# Designing a nanobody against a DUF1488 protein

The target is a DUF1488 domain-containing protein from the Rhizobium/Agrobacterium group.

Target sequence: MTVSFPNAARSYDETKQRIRFLGHDGMFEVKFFLNIEALGLDRPVRDLSEADYLKAFDAMRAKILKVAERLYKSRGGNAVNLESSDF

Starting nanobody, numbered sequentially along its chain: QVQLQESGGGLVQAGGSLRLSCTVSGRTLLLSILGWFRQAAGKGREFVAAMYWALGSTYHTDSVKGRFTISKDSAKNTMYLQMNSLKPEDTAVYYCAHGSLLYISDFRDHVSNWGQGTQVTVSS

Modelled complex:
């Protein structure tokens, strides 16, 4: 079981406070959800926008994808949640 | 939560060098910033240098730029402050500091937790 991330798209879900991104295991799409708490922001010192959260994701993309791959390998399934404890 | 332990302080002659260490334990997060502040007697704490732990980007205040270098050894979970060309004005208690912030400029005023401090004394 291996996943790749050829599509760099990601989106912020304000209601669920998470970022969605996609991977592929061959022809199968795998959904990944990063809880924004995993970005590790202690306290907002200013209001953070969707753009700020996506900027943080992009800055940390390589590390996030490495963890996502590890979790997919161990858990499988078509939807994988990444939480602060996974980092 | 992150725990911080400083070491390496001491007495040194002006023009000399010291290397401070900060051992980092507990969970660091994606946007963890580790840095150094200092506090001279009777003054407030001032920012010296910081780095994003995961990325390795570094930042220094102007008064130490070129003389002090922040670095890390990830295998030892240790941050360093190499202090060269020390001046009596560098005399202070030096603190290791942690925060998790998107913008490094916010770190100067919004530290989440501190180490215990280590004394650096520069004699003439």
């Amino acid at each position: 079981m291996t996943v790749s991330f050829p599509n760099a798209a990601r989106s912020y879900d304000e209601t669920k406070q998470r970022i969605r991104f996609l991977g592929h295991d061959g022809m199968f799409e795998v959904k990944f959800f990063l809880n924004i708490e995993a970005l590790g922001l202690d306290r907002p010192v200013r209001d953070l926008s969707e753009a700020d959260y996506l900027k943080a994701f992009d800055a940390m993309r390589a590390k996030i994808l490495k963890v996502a791959e590890r979790l997919y390998k161990s858990r499988g399934g078509n939807a994988v949640n990444l939480e602060s404890s996974d980092f | 939560q992150v725990q911080l332990q400083e070491s390496g302080g001491g007495l040194v002659q002006a023009g000399g060098s010291l290397r401070l260490s900060c051992t980092v334990s507990g969970r660091t997060l994606l946007l963890s910033i580790l840095g150094w502040f200092r506090q001279a007697a009777g003054k407030g704490r001032e920012f010296v240098a910081a780095m994003y732990w995961a990325l390795g980007s570094t930042y220094h205040t102007d008064s130490v730029k070129g003389r002090f270098t922040i670095s890390k050894d990830s295998a030892k979970n240790t941050m360093y402050l190499q202090m060269n060309s020390l001046k009596p004005e560098d005399t202070a208690v030096y603190y290791c500091a942690h925060g998790s912030l998107l913008y490094i400029s916010d770190f100067r005023d919004h530290v989440s937790n501190w180490g215990q401090g280590t004394q650096v004394t520069v004699s003439s």

All structures and binding effects here are computational predictions, with no experimental measurements behind them.

## CDR1 and the target's L39–L41 stretch

Does L29K + L31M bring about stronger predicted binding than the starting nanobody's?

Yes, far stronger, and this candidate becomes the incumbent, the design on which further mutations are made. The starting binder has no reliable docking position. Now its K29 rests on target G40, while its M31 forms a backbone-to-backbone hydrogen bond with target L39 and nestles against L39, L41, A56 and M60. Flexible, nonpolar methionine plausibly suits that hydrophobic patch, but the gain cannot be assigned to either mutation alone.

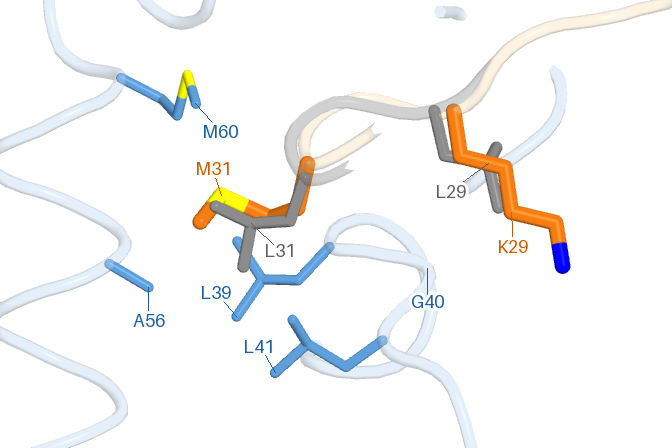
L29K + L31M beside target L39, G40, L41, A56 and M60, with old side chains gray, new ones orange and target residues blue. Only one of the repeated predictions is pictured each time, with dashes for its possible hydrogen bonds; the text counts only contacts that most of the models share.

## CDR3 at the target's D42 loop and nearby helix

Is the modelled effect of S100G on affinity enhancing, neutral or detrimental?

Enhancing, so G100 joins the incumbent. The serine's hydrogen bond to the backbone of target G40 disappears, but the backbone bonds to target D42 survive. Binder K29 gains a hydrogen bond to the backbone of target E37 and contacts with A38 and S84. In exchange, binder R27 loses its bond to target F87, and binder Y103 leaves target R46 and D52. Removing the side chain may let CDR1 settle more favorably.

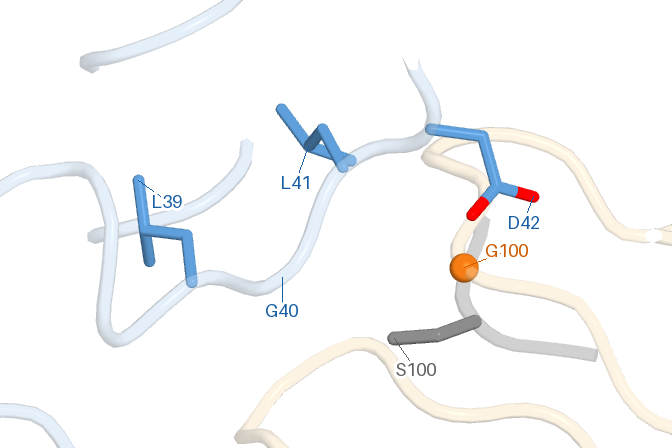
S100G beside target L39, G40, L41 and D42.

Going by the predictions, should L102Q be avoided?

Yes, computed binding drops sharply, and the incumbent stays. Binder L102 lies against D52, K55 and A56 on a target helix, whereas the glutamine candidate cannot be placed with confidence. Leucine probably covers the nonpolar parts of those residues, a job ill suited to a polar amide.

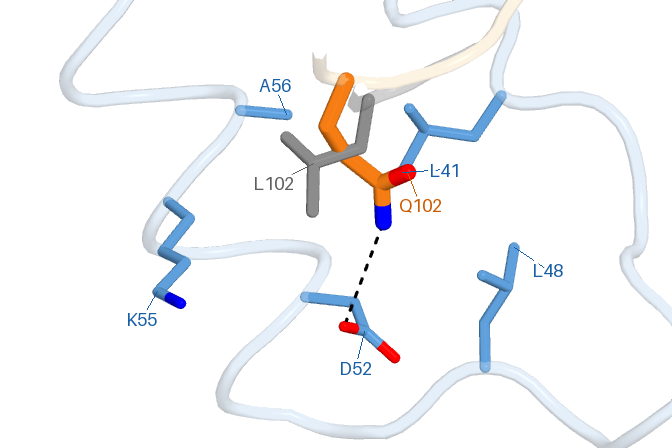
L102Q with target L41, L48, D52, K55 and A56.

## The binder's loops across the site

Is K29G + G100A predicted to strengthen binding to the target?

No, it is expected to get much weaker, and neither mutation is kept. Binder G29 makes no lasting contact where lysine reaches target E37, A38, G40 and S84, and its neighbor L30 loses its hold on target A38. Binder A100 keeps the bonds to target D42 and adds contact with L41. New interactions elsewhere, including a salt bridge from binder D106 to target R46, do not compensate. A loosened CDR1 is a plausible cause, though either mutation could contribute.

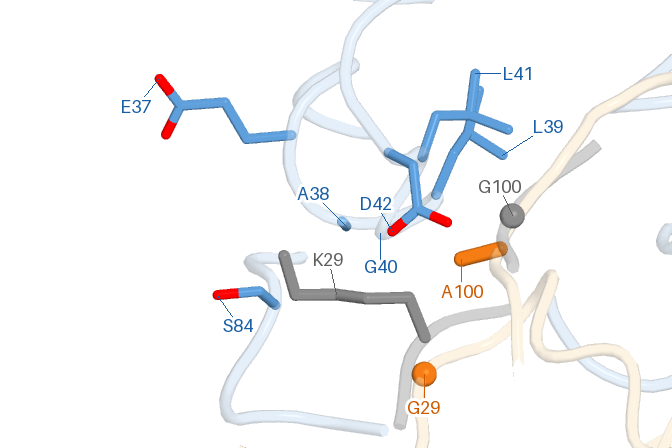
K29G + G100A with target residues E37 through D42 and S84.

Does Y52G + G100K give stronger modelled binding than the incumbent's?

No, far weaker, so the pair is dropped. In the incumbent, CDR2 residue Y52 leans on target M60, and binder G100 bonds to target D42. The candidate has no dependable pose. Losing the aromatic ring, crowding a close backbone pairing with lysine, or both might be responsible.

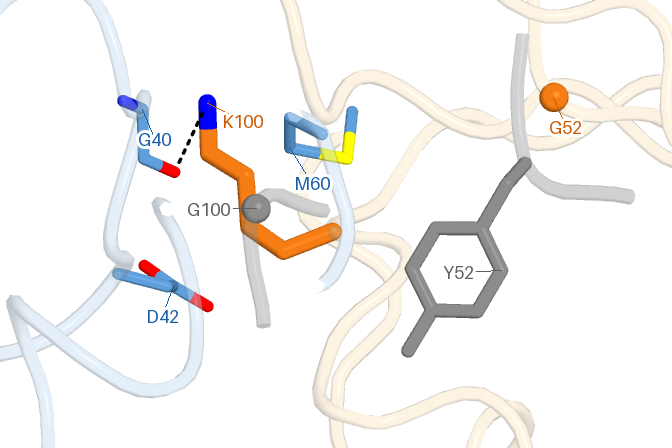
Y52G + G100K near target G40, D42 and M60.

How does L101D + S112L affect predicted affinity: is it enhancing, neutral or detrimental?

Strongly detrimental, and the incumbent stands. Binder L101 only grazes target L41, while binder S112 hydrogen-bonds to target D42. With both mutated, no convincing complex emerges. Aspartate may be repelled by D42, and a leucine side chain cannot replace serine's hydrogen bond, but these effects are not separated here.

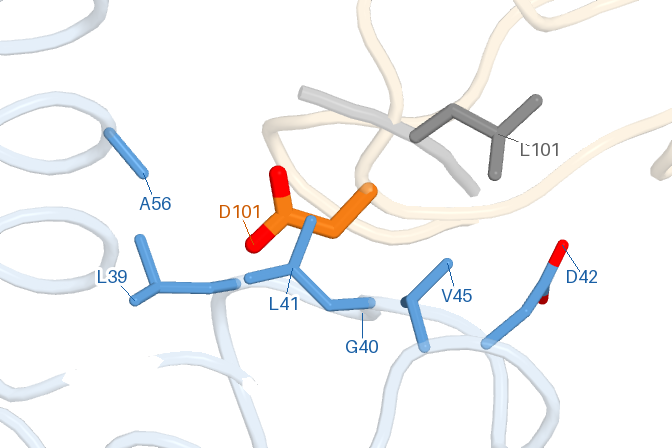
L101D laid onto the incumbent's pose, among target L39, G40, L41, D42, V45 and A56.

Is K29W a mutation to avoid?

Yes, predicted binding falls, so lysine stays. The binder's tryptophan lies against target A38, L39 and G40 but gives up the S84 contact and the bond to the E37 backbone. This suggests that lysine's long reach and hydrogen-bonding tip are worth more here than a broad ring.

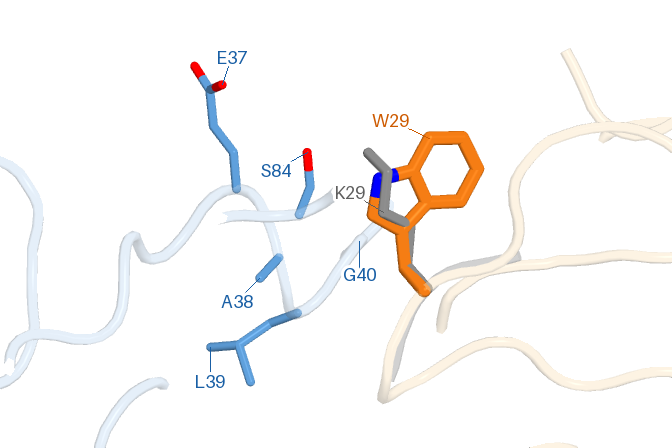
K29W with target E37, A38, L39, G40 and S84.

## CDR3 along target L41–P44

Does G100N strengthen the computed binding?

No, it weakens it, and glycine remains. Binder N100 keeps the backbone bonds to target D42, adds a side-chain bond to it and touches L41. Binder L55 and Y103 gain contacts too. However, binder K29 loses target E37, A38 and S84, the very contacts that accompany S100G. A local gain apparently comes at the expense of CDR1's fit.

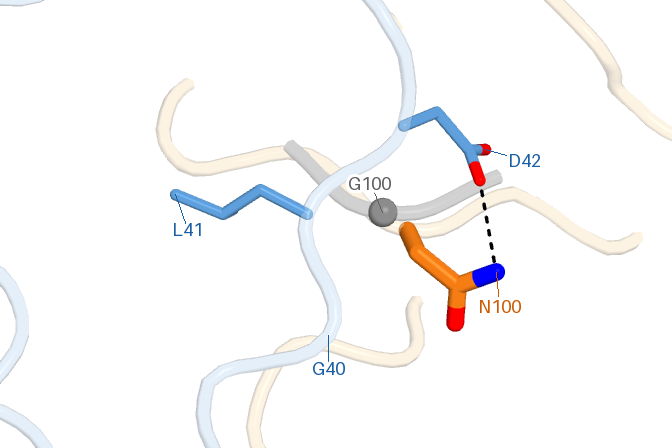
G100N beside target G40, L41 and D42.

Is L101F expected to bring about stronger binding than the incumbent's?

Yes, modelled binding is stronger, and F101 is carried forward. Where leucine merely brushes target L41, phenylalanine rests on target D42 and P44. Aromatic faces often pack well against proline rings, which may explain the gain. The backbone of binder A54 also acquires a hydrogen bond to target K63, while binder L30 and Y52 lose touch with target K63 and M60, respectively.

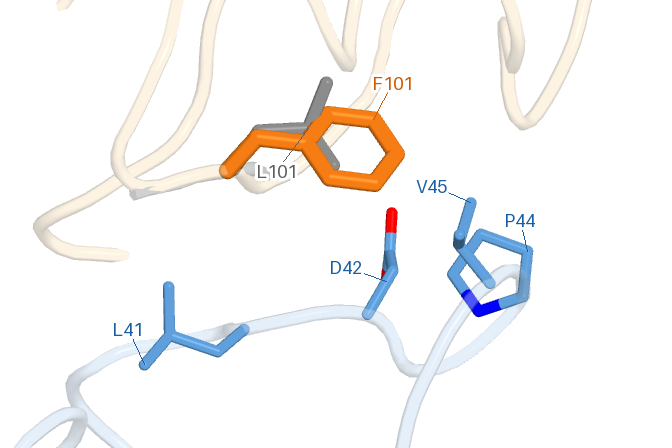
L101F with target L41, D42, P44 and V45.

Would you class the predicted effect of G100A on affinity as enhancing, neutral or detrimental?

Detrimental by a wide margin, leaving the incumbent unchanged. Alanine preserves the bonds to target D42 and touches L41, yet binder K29 loses target E37 and A38, and binder R27 loses target S84. With this mutation now isolated, even a methyl group seems enough to disturb the seating of CDR1.

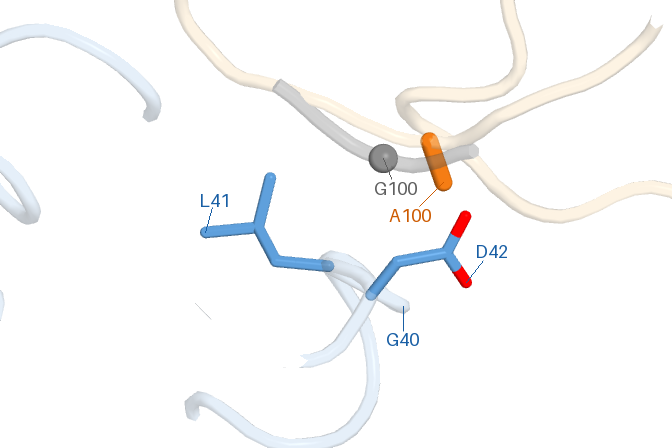
G100A beside target G40, L41 and D42.

## CDR1 and the hydrophobic patch

Do the predictions advise against L30M + M31W?

Yes, expected binding falls steeply, and the pair is discarded. Binder L30 and M31 pair their backbones with target A38 and L39, and between them contact A38, L39, L41, A56, M60, I64 and F87. The candidate finds no trustworthy pose. Both replacements are hydrophobic, so shape or bulk is the likelier problem, though neither can be singled out.

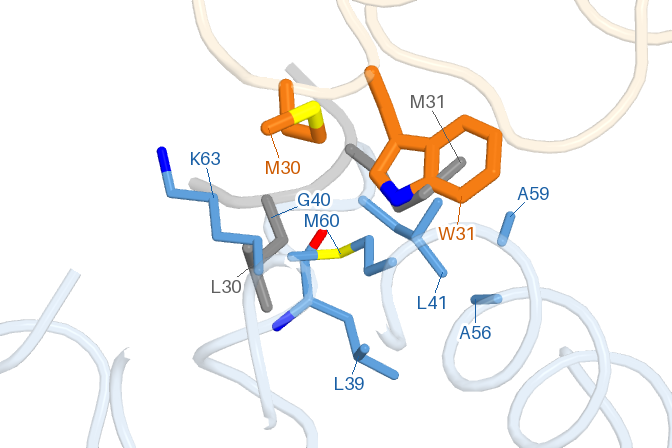
L30M + M31W among target L39, G40, L41, A56, A59, M60 and K63.

## CDR3 from G99 to L102

Does G99V strengthen the nanobody's modelled binding?

No, it makes it much weaker, so G99 is retained. This binder glycine has only a glancing contact with target D42, yet valine leaves the docking uncertain. The contacts alone do not explain this. The loop may need glycine's small size or backbone freedom.

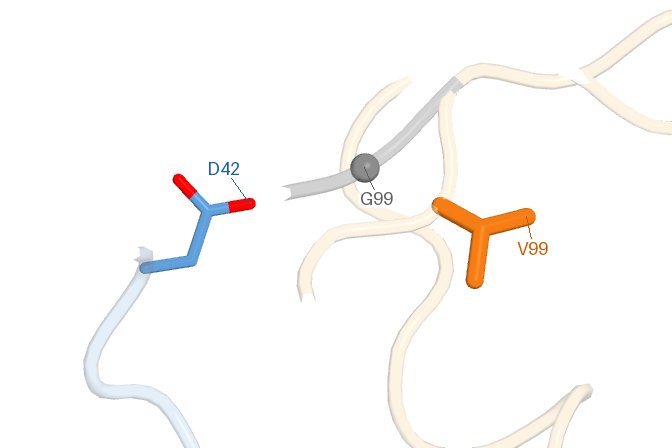
G99V laid onto the incumbent's pose, near target D42.

Does L102P yield tighter predicted binding than the incumbent's?

No, weaker, and leucine stays. The binder's proline still meets target D52 and K55 but trades A56 for L41. Farther away, binder R27, K29 and A54 lose contacts with target S84, A38 and K63, respectively. Proline's short, rigid ring may shift the binder, so nonpolar character alone appears insufficient here.

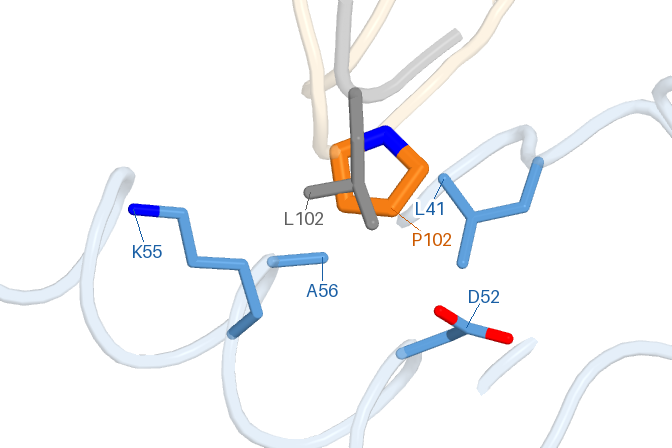
L102P with target L41, D52, K55 and A56.

## The target's G40–P44 loop and C-terminal end

Is R27Q + F101E enhancing, neutral or detrimental to computed affinity?

Severely detrimental, and neither mutation is adopted. Binder R27 lies against target S84 and S85, whereas glutamine scarcely reaches S84. Binder E101 forms a salt bridge with target R43 but gives up the packing on D42 and P44. Binder H110 also leaves P44, and binder K29 and A54 lose their hydrogen bonds. The charge pair apparently cannot repay these losses, although each mutation's share is unknown.

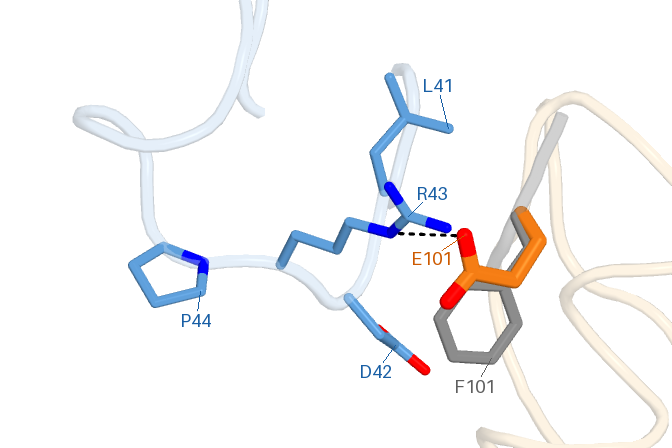
F101E with target L41, D42, R43 and P44.

Should F101M be avoided?

Yes, predicted binding drops, and the incumbent keeps F101. Methionine still touches target D42, but neither it nor binder H110 contacts target P44. This supports the idea that the aromatic ring helps by engaging that proline.

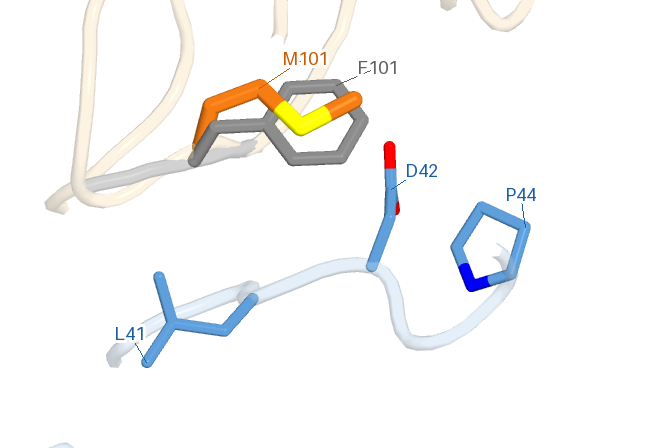
F101M beside target L41, D42 and P44.

With F101 now in the binder, is G100N predicted to strengthen binding?

No, modelled binding gets far weaker, and the incumbent holds. Asparagine again adds a hydrogen bond to target D42 and contact with L41, and binder K29 again loses target E37 and A38. This time binder R27 loses target S84. In both backgrounds, a side chain at position 100 seems to compromise CDR1.

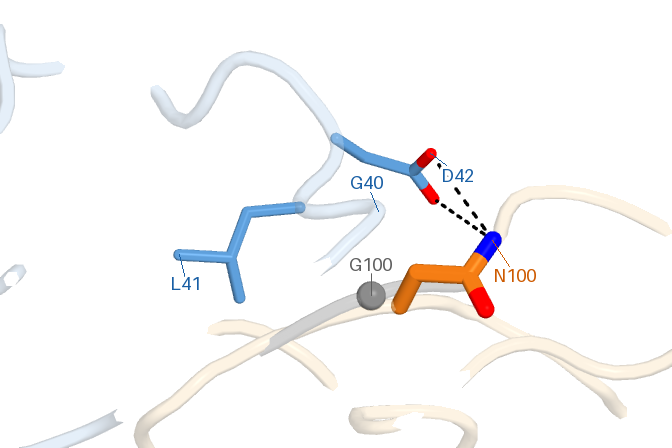
G100N with target G40, L41 and D42.

## The whole interface

The best design overall carries L29K + L31M + S100G + L101F. It has a confidently modelled interface and is predicted to bind far better than the starting nanobody.

Final sequence: QVQLQESGGGLVQAGGSLRLSCTVSGRTKLMSILGWFRQAAGKGREFVAAMYWALGSTYHTDSVKGRFTISKDSAKNTMYLQMNSLKPEDTAVYYCAHGGFLYISDFRDHVSNWGQGTQVTVSS

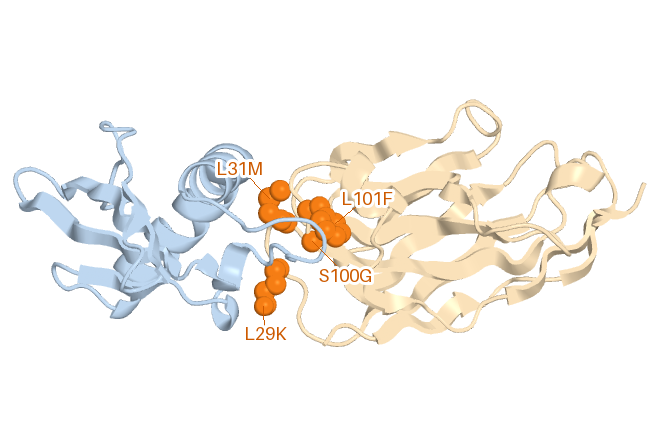
The final complex, with the target pale blue, the binder pale orange and the side chains that differ from the start as orange spheres.

In CDR1, the predictions favor leucine at 30 and methionine at 31, which pair with the target's backbone and cover the hydrophobic patch around its L39 and M60. Lysine at 29 adds a long hydrogen-bond donor that reaches the backbone of target E37.

In CDR3, they favor glycine at 99 and 100, with the latter's backbone bonded to target D42, an aromatic ring at 101 against target P44, and leucine at 102 against the target helix bearing D52, K55 and A56. Binder R27, A54, L55, H110 and S112 supply further contacts whose individual worth is untested.

The predictions argue against adding side chains at binder 99 or 100, and against tryptophan at 29, methionine at 101, and glutamine or proline at 102. Acidic residues at 101 and tryptophan at 31 also fare poorly, though only tested alongside other mutations. Across these candidates, keeping CDR1 and CDR3 seated together appears to matter more than gaining an extra hydrogen bond or salt bridge.